# Side chains at a minibinder's interface with FAD synthase

The surface this minibinder covers on FAD synthase from *Halorhabdus utahensis* is built from strands, loops and helices, and it mixes nonpolar side chains with polar and charged ones. Every structure here is a computed model of the two proteins together, and every outcome is a prediction rather than a measurement.

Target sequence: MTTVVAQGTFDLLHPGHLHYLREAAGMGDQLHVILARRENVTHKDPPILPNEQRREMVAALDPVDEAIVGHDDDIFIPVERIDPDLLVLGYDQHHDRGDIADALAERGIDCVVRRASEYEPGYEGAVLSTGRIVERILETRD

Starting binder, 90 residues: GSKFNGFSPSDDIAPVRAKLKAHLDAVMKVGSYEGNEELNDQIGAETKAEAEEAEAAAEASGSEEDIAEYRAKRRLYLDLILYDVAMSSG

Predicted complex (target, then binder):
Amino acid sequence: MTTVVAQGTFDLLHPGHLHYLREAAGMGDQLHVILARRENVTHKDPPILPNEQRREMVAALDPVDEAIVGHDDDIFIPVERIDPDLLVLGYDQHHDRGDIADALAERGIDCVVRRASEYEPGYEGAVLSTGRIVERILETRD
Amino acid sequence: GSKFNGFSPSDDIAPVRAKLKAHLDAVMKVGSYEGNEELNDQIGAETKAEAEEAEAAAEASGSEEDIAEYRAKRRLYLDLILYDVAMSSG
């Protein structure tokens, strides 16, 4: 059995999220998703929606076998508990895959690191980030 | 991979985790999310560069002191990038 981990905030869902999770699920037998806690997001806009609401929505997505809210102190505890075979990064995560694998290995996690492809919609006008969705709302409803 | 990489069971990671927390707290005190992101990126780049410099020093000297310095700086860098990955959206 091959266990795959994906992670992110998954705030206002969009097709880019579905593409990422579908690709990650396709790389193994089980997909576990870790959702970052609102209070742990420090270097960008925090997610708009509550932790448990985001978890509930992601857990309902077809490719997802389990969704969990991240730990409030040690963000690595969920990854250690899952003990994944693969970690799939989003297409826009640019850290060196080898460095990430090394970081996991130093915590006792023997894990291959992959990167998902960028979603390319077959239609025009897709809005593929929470920030862009918020901008569209403000522009059209103000 | 560096020839000095690898797990050491005797390593005490509590100081590295304390320094990681101090870095994250410093980022949170900046007055805007754009400023937080810039400081986080700067810390990441500086931490990576410091680990690379320490690696070069350890390669040149081969001393246990320089190897330990490299390992500490590398662990801090790896912790920072893994934390950043955990906070990223897909």
């Amino acid at each position: 059995m091959t266990t795959v981990v994906a992670q992110g905030t998954f705030d206002l869902l969009h097709p880019g999220h579905l593409h990422y999770l579908r690709e990650a699920a396709g790389m193994g037998d089980q997909l576990h998703v870790i959702l970052a806690r609102r209070e742990n997001v420090t270097h960008k806009d925090p997610p708009i929606l509550p932790n448990e609401q985001r978890r509930e929505m992601v857990a309902a997505l077809d490719p997802v076998d389990e969704a969990i809210v991240g730990h409030d102190d040690d963000i690595f505890i969920p990854v250690e508990r899952i003990d994944p075979d693969l970690l799939v990064l989003g297409y826009d995560q640019h850290h060196d895959r080898g460095d990430i694998a090394d970081a996991l290995a130093e915590r006792g996690i023997d894990c291959v690191v992959r990167r998902a492809s960028e979603y390319e919609p077959g239609y025009e006008g897709a809005v593929l980030s929470t920030g862009r969705i918020v901008e569209r709302i403000l522009e059209t409803r103000d | 991979g560096s020839k000095f990489n690898g797990f050491s069971p005797s390593d005490d990671i509590a100081p590295v985790r304390a320094k990681l927390k101090a870095h994250l707290d410093a980022v949170m005190k900046v007055g805007s999310y754009e400023g937080n992101e810039e400081l986080n990126d700067q810390i990441g780049a500086e931490t990576k560069a410091e680990a690379e410099e320490a690696e070069a020093a350890a390669e040149a000297s081969g001393s246990e002191e320089d190897i330990a310095e490299y390992r500490a700086k590398r662990r801090l860098y790896l912790d920072l990038i893994l934390y950043d990955v955990a906070m990223s959206s897909g």

Each variant is made from the running best, initially the starting binder, and compared with it. Swaps always refer to binder residues.

## Helix 3 and the C-terminal tail

Q: What does V85→Y, in helix 3, do to the starting binder?

A: Predicted binding is about the same, and the swap is not kept. The starting binder cannot be placed reliably on the target, so the valine's contacts are unknown. The tyrosine lies against target Q7, L87, L89, Q93, H95 and I100, a partly nonpolar patch that seems to accept a large ring without rewarding it.

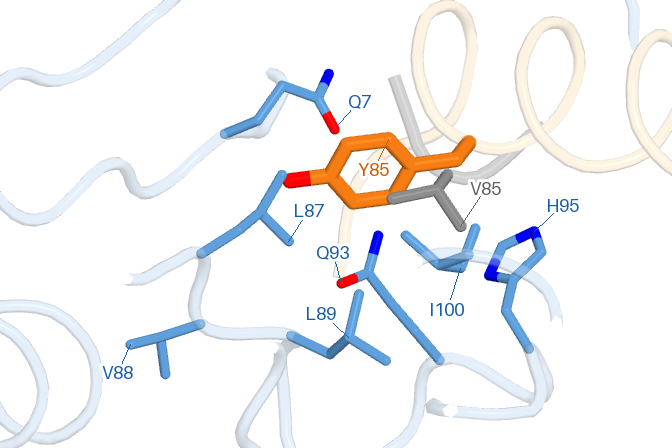
V85→Y, with the old side chain in gray, the new one in orange, and target residues including Q7, L87, L89 and H95 in blue. Here and below, any dashes link polar atoms that lie close in one sampled model; some don't hold up in repeat predictions, and the text doesn't count them.

Q: How does Y77→K, earlier in the same helix, fare?

A: This variant is expected to be a weaker binder, so Y77 stays. A flexible, positive chain replaces an aromatic ring, but neither complex is modeled with enough certainty to explain the loss.

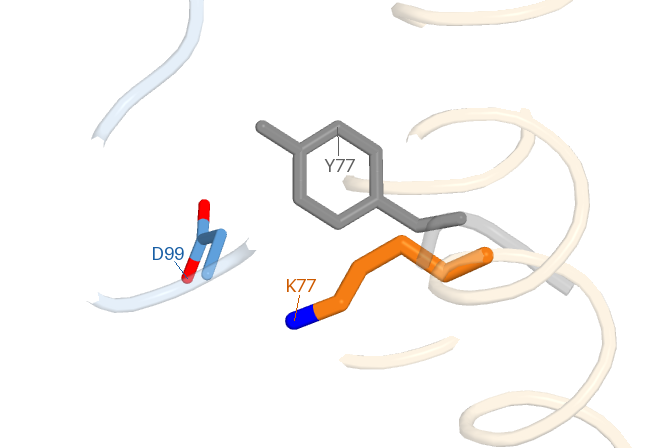
Y77→K beside target D99.

Q: What follows from removing a negative charge in helix 3 with D79→Q?

A: Predicted affinity hardly moves, and D79 is retained. The binder's placement is uncertain with either the acid or the neutral amide, leaving no contacts to interpret.

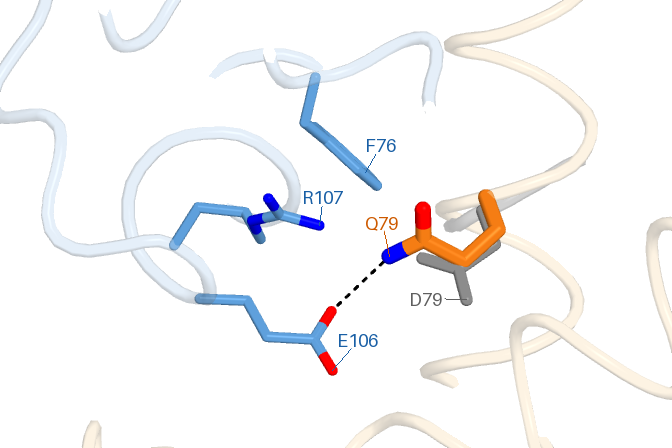
D79→Q with target F76, E106 and R107.

Q: What is the effect of a smaller side chain at position 85, V85→A?

A: Predicted binding is essentially unchanged, and valine stays. The alanine variant also lacks a dependable position on the target. Since alanine, valine and tyrosine fare alike, size here does not appear to limit the starting binder.

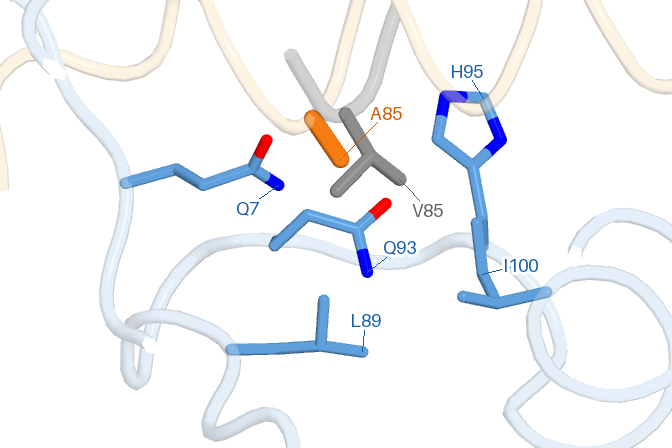
V85→A among target Q7, L89, Q93, H95 and I100.

Q: How does G90→N, at the binder's C terminus, affect the complex?

A: It is predicted to stabilize the complex, and the variant becomes the running best. The binder now settles into a defined position. N90 hydrogen-bonds to the backbone of target Q7, bonds through its own backbone to target H17, and rests against target Y20. Asparagine offers an amide and is less flexible than glycine, which may help anchor the tail.

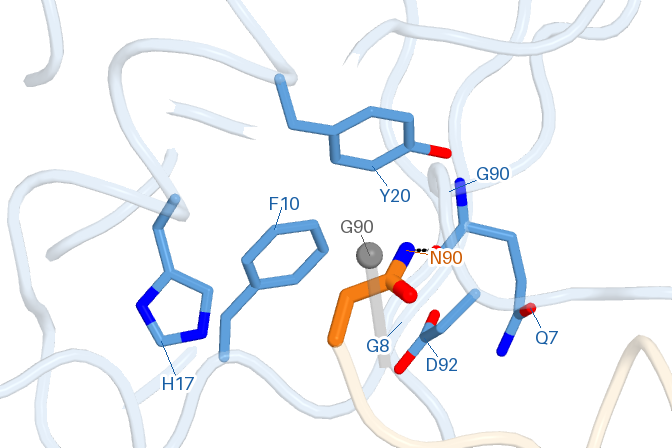
G90→N with nearby target residues including Q7, F10, H17 and Y20.

## The flanking loop and the charged helix

Q: What happens with Y33→I/Y77→H, in helices 2 and 3?

A: Predicted affinity decreases, and both tyrosines stay. Binder Y33 lies along target loop residues K44, D45 and P46, while binder Y77 touches and hydrogen-bonds to target D99. After the swaps, the binder can no longer be placed reliably. The earlier loss with Y77→K makes position 77 a suspect, but this pair cannot separate the two effects.

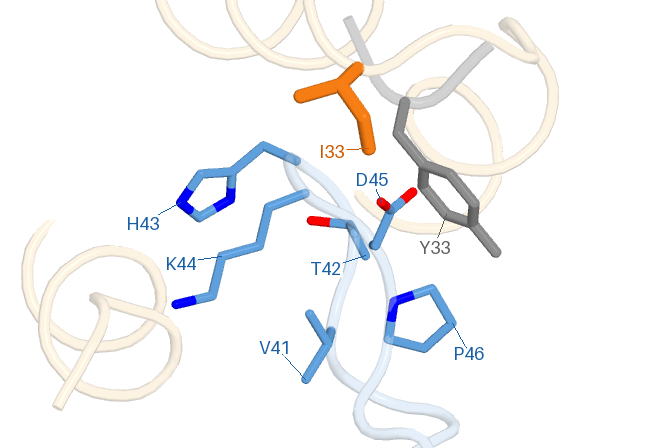
Y33→I beside the target loop from V41 to P46.

Q: How does R74→V, in helix 3, compare with the running best?

A: Predicted binding is weaker, so the arginine remains. R74 forms salt bridges with D102 and E106 on a target helix. Short, uncharged valine cannot replace them, which probably explains why the binder's position becomes uncertain.

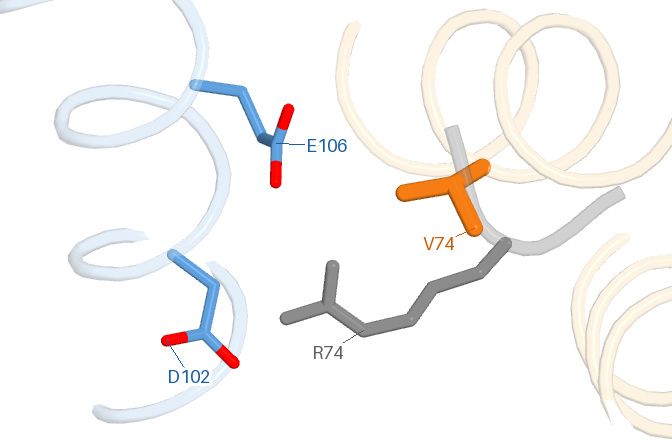
R74→V opposite target D102 and E106.

## The nonpolar center and its rim

Q: What does A86→L, near the end of helix 3, do?

A: Predicted affinity increases greatly, and L86 joins N90 in the running best. Alanine touches target I75 and makes a backbone hydrogen bond to target Q7, whereas leucine reaches the ring of target F76. Elsewhere, binder L20 meets F76 too, binder M87 meets target A36, and binder S88 bonds to the backbone of Q7. The larger nonpolar side chain plausibly buries more of the ring and helps seat its neighbors.

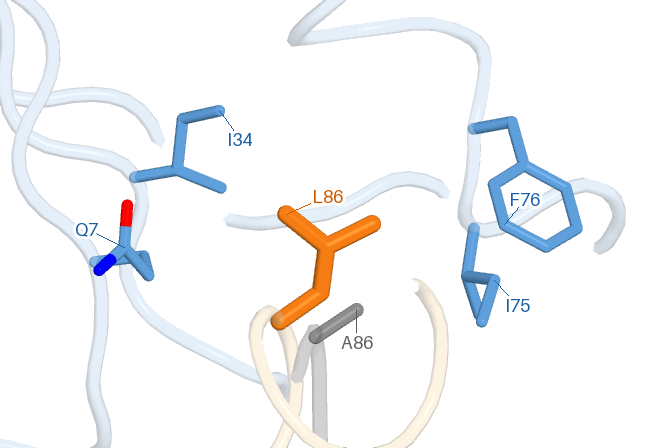
A86→L with target Q7, I34, I75 and F76.

Q: What comes of F7→L, in the binder's N-terminal loop?

A: The variant is expected to bind about as well, and it is set aside. Phenylalanine leans on target E106, which leucine only grazes. A salt bridge appears between binder K48 and target D99, possibly offsetting the reduced contact.

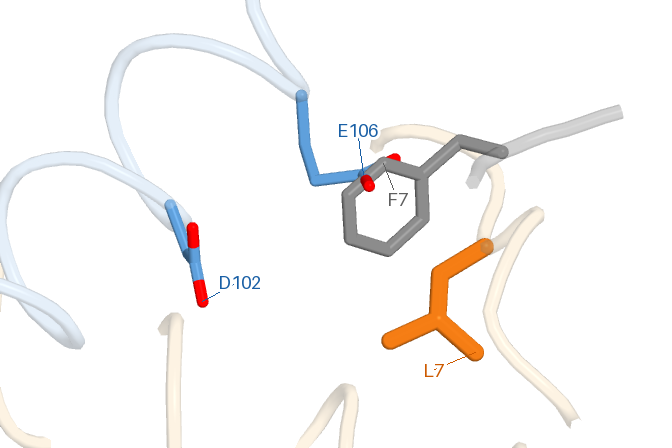
F7→L near target D102 and E106.

Q: How does L20→F/N36→R, in helices 1 and 2, fare?

A: This variant is expected to be a stronger binder, and both swaps are carried forward. Each position keeps its partners: F20 sits against target F76, while R36 bonds to the backbone of target T42 and touches target H43. Binder Y33 gains contact with H43, and binder L86 with target I75. Hydrogen bonds are lost from binder E37 to H43 and from binder S88 to target Q7 and T9.

Contact between aromatic rings may help, as may arginine's longer reach along the loop, but neither swap can be credited alone.

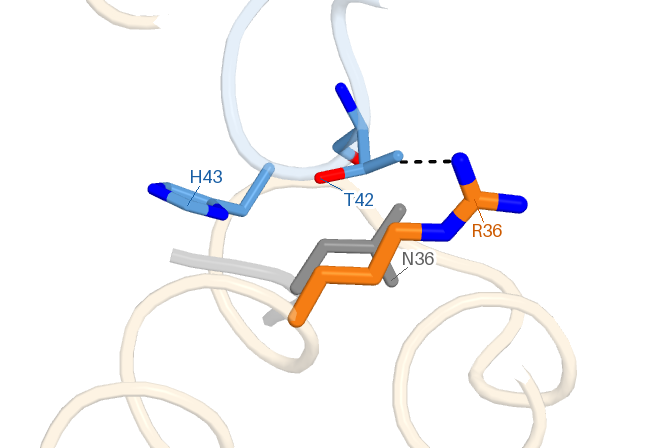
N36→R beside target T42 and H43.

Q: What is the result of G6→N, in the N-terminal loop?

A: There is little change in predicted affinity, so glycine stays. Its backbone hydrogen bond to target E106 gives way to simple contact between the asparagine and that residue. Binder N40 gains a hydrogen bond to target H43, while binder M87 leaves target I75. These exchanges seem to balance.

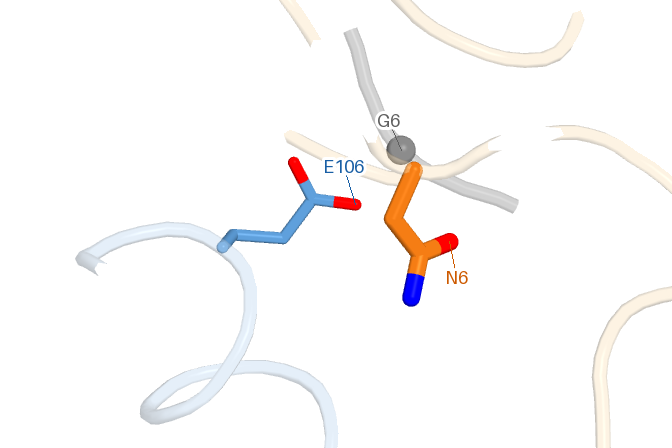
G6→N next to target E106.

Q: What does L86→P do in helix 3?

A: It is predicted to destabilize the complex severely, and leucine is retained. L86 touches both I75 and F76 on the target, but proline reaches only I75. Binder F20 also loses F76, and binder R75 and I81 part from target E106 and H95, respectively. Binder R17 comes close to the like charge of target R107. New contacts from binder V85 to target Q93 and H95 do not compensate.

Proline lacks the backbone NH that a helix uses for hydrogen bonding, so it probably distorts this turn as well as uncovering F76. Alanine and proline both miss that ring, and both fare far worse than leucine.

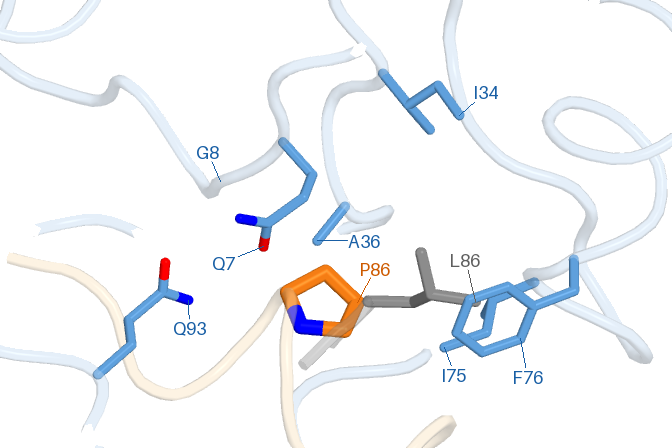
L86→P with surrounding target residues including Q7, I75 and F76.

## Along the contact face of helix 3

Q: How does the running best respond to V85→L?

A: Predicted binding stays level, and valine is kept. Both side chains touch target Q7, L89 and I100, with leucine trading target Q93 for L87 and H95. Meanwhile, binder I81 and D84 lose their packing against H95, and binder Y83 loses its bond to the backbone of target N40. The added bulk seems merely to redistribute contact, in keeping with the earlier neutral swaps here.

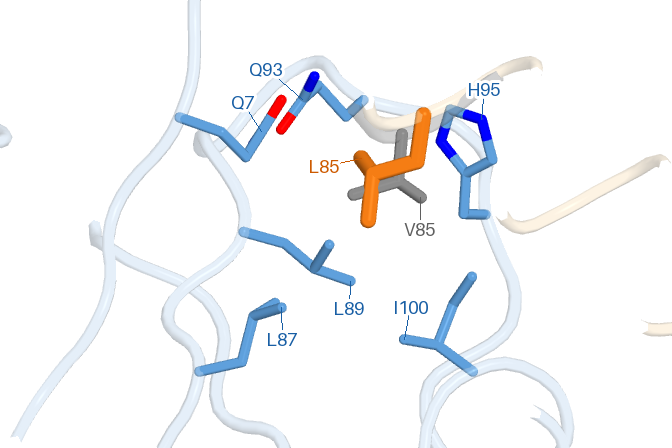
V85→L among target Q7, L87, L89, Q93, H95 and I100.

Q: What is the outcome of E37→S/L78→H, in helices 2 and 3?

A: The complex is predicted to be about as stable as before, and neither swap is adopted. E37 only brushes target H43, whereas S37 pairs with it backbone to backbone. L78 lies against target D99, D102 and A103. Histidine keeps the latter two and uses its polar ring to hydrogen-bond to target E106.

Binder K21 gains a salt bridge to target D73, and binder V27 and D79 meet target H43 and F76, respectively. However, binder Y33 leaves H43 and binder R74 loses its bridge to D99, so gains and losses may cancel.

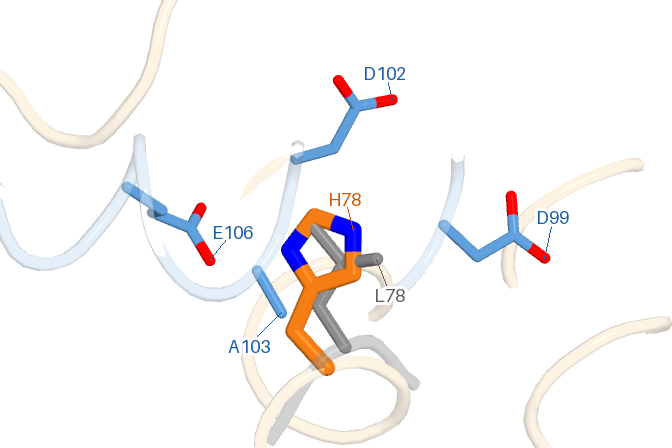
L78→H facing target D99, D102, A103 and E106.

Q: What happens with M87→Y, at the end of helix 3?

A: Predicted affinity decreases, and methionine stays. Tyrosine keeps methionine's contacts with target N40 and I75 and adds target A36. Binder F20 also reaches I75, but binder L86 loses it, and binder N90 comes away from target Y20. The rigid ring may displace useful neighbors where flexible methionine fits around them.

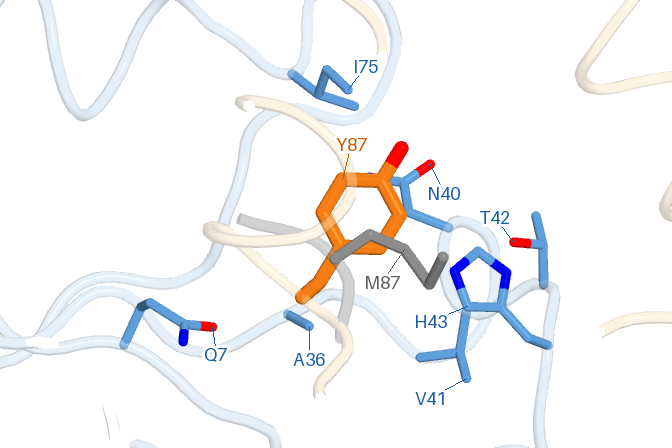
M87→Y with target residues including A36, N40 and I75.

## Around target H43 and K44

Q: What does N40→F, in the binder's helix 2, do?

A: Predicted binding is stronger, and this variant becomes the running best. Both side chains rest against target H43, but phenylalanine offers the histidine a broad aromatic face, a likely source of the gain. Binder V27 now touches H43, binder E37 pairs with its backbone, and binder Y83 bonds to the backbone of target T42. Contacts from binder M28 to T42 and binder Y33 to H43 are lost.

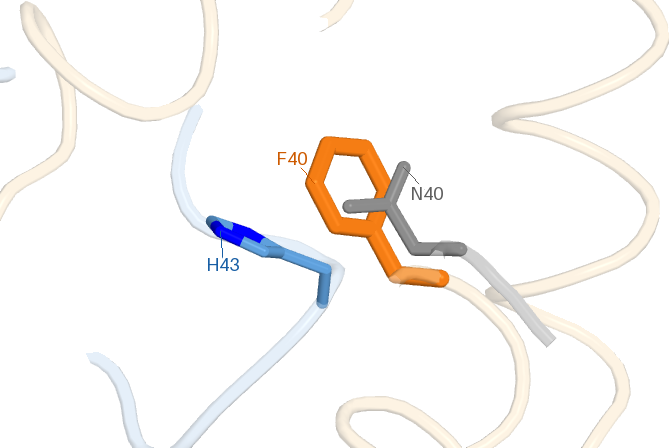
Binder N40→F beside target H43.

Q: How does S89→T, in the tail, fare?

A: It makes no appreciable difference to predicted binding, so serine stays. Serine only skims target T9, H17 and K44, while threonine, with its extra methyl group, settles against K44. That contact apparently adds little.

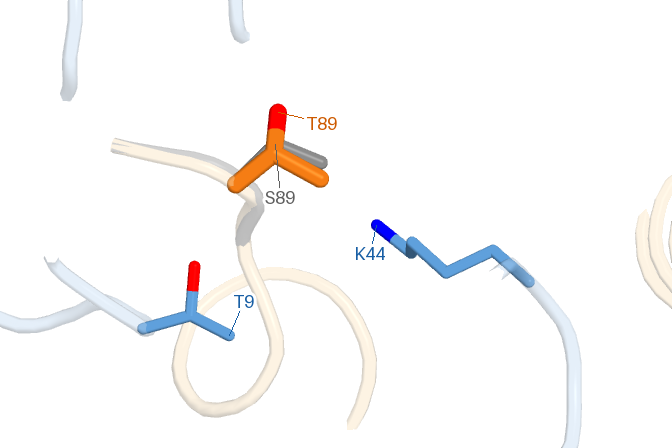
S89→T with target T9 and K44.

## The whole interface

The best design overall carries L20→F/N36→R/N40→F/A86→L/G90→N. It is expected to be a far stronger binder than the start, and its interface is modeled with confidence.

Its sequence: GSKFNGFSPSDDIAPVRAKFKAHLDAVMKVGSYEGREELFDQIGAETKAEAEEAEAAAEASGSEEDIAEYRAKRRLYLDLILYDVLMSSN

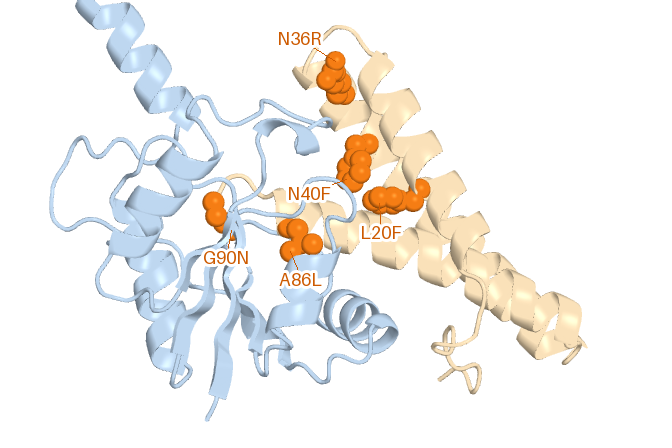
The whole final complex, with the target in pale blue, the binder in pale orange, and side chains that differ from the start as orange spheres.

The predictions most strongly favor nonpolar cover for target I75 and F76. Leucine at binder position 86 supplies it, alongside binder F20, L82 and a flexible M87. At target T42 and H43, they favor an aromatic ring at binder position 40, with binder R36 and Y83 hydrogen-bonding to the loop's backbone. The evidence for F20 and R36 applies only to the pair.

In the tail, the models favor asparagine at position 90, forming hydrogen bonds around target Q7, H17 and Y20. Facing the target's acidic D99 and D102, they favor a long, positive side chain at binder position 74 and tyrosine at 77.

Binder position 85 tolerates several sizes, and the swaps tried at 6, 7, 79 and 89, or at 37 and 78 together, bring no predicted gain. The predictions argue against proline or alanine at 86, tyrosine at 87, valine at 74, lysine at 77, and the combined swap Y33→I/Y77→H.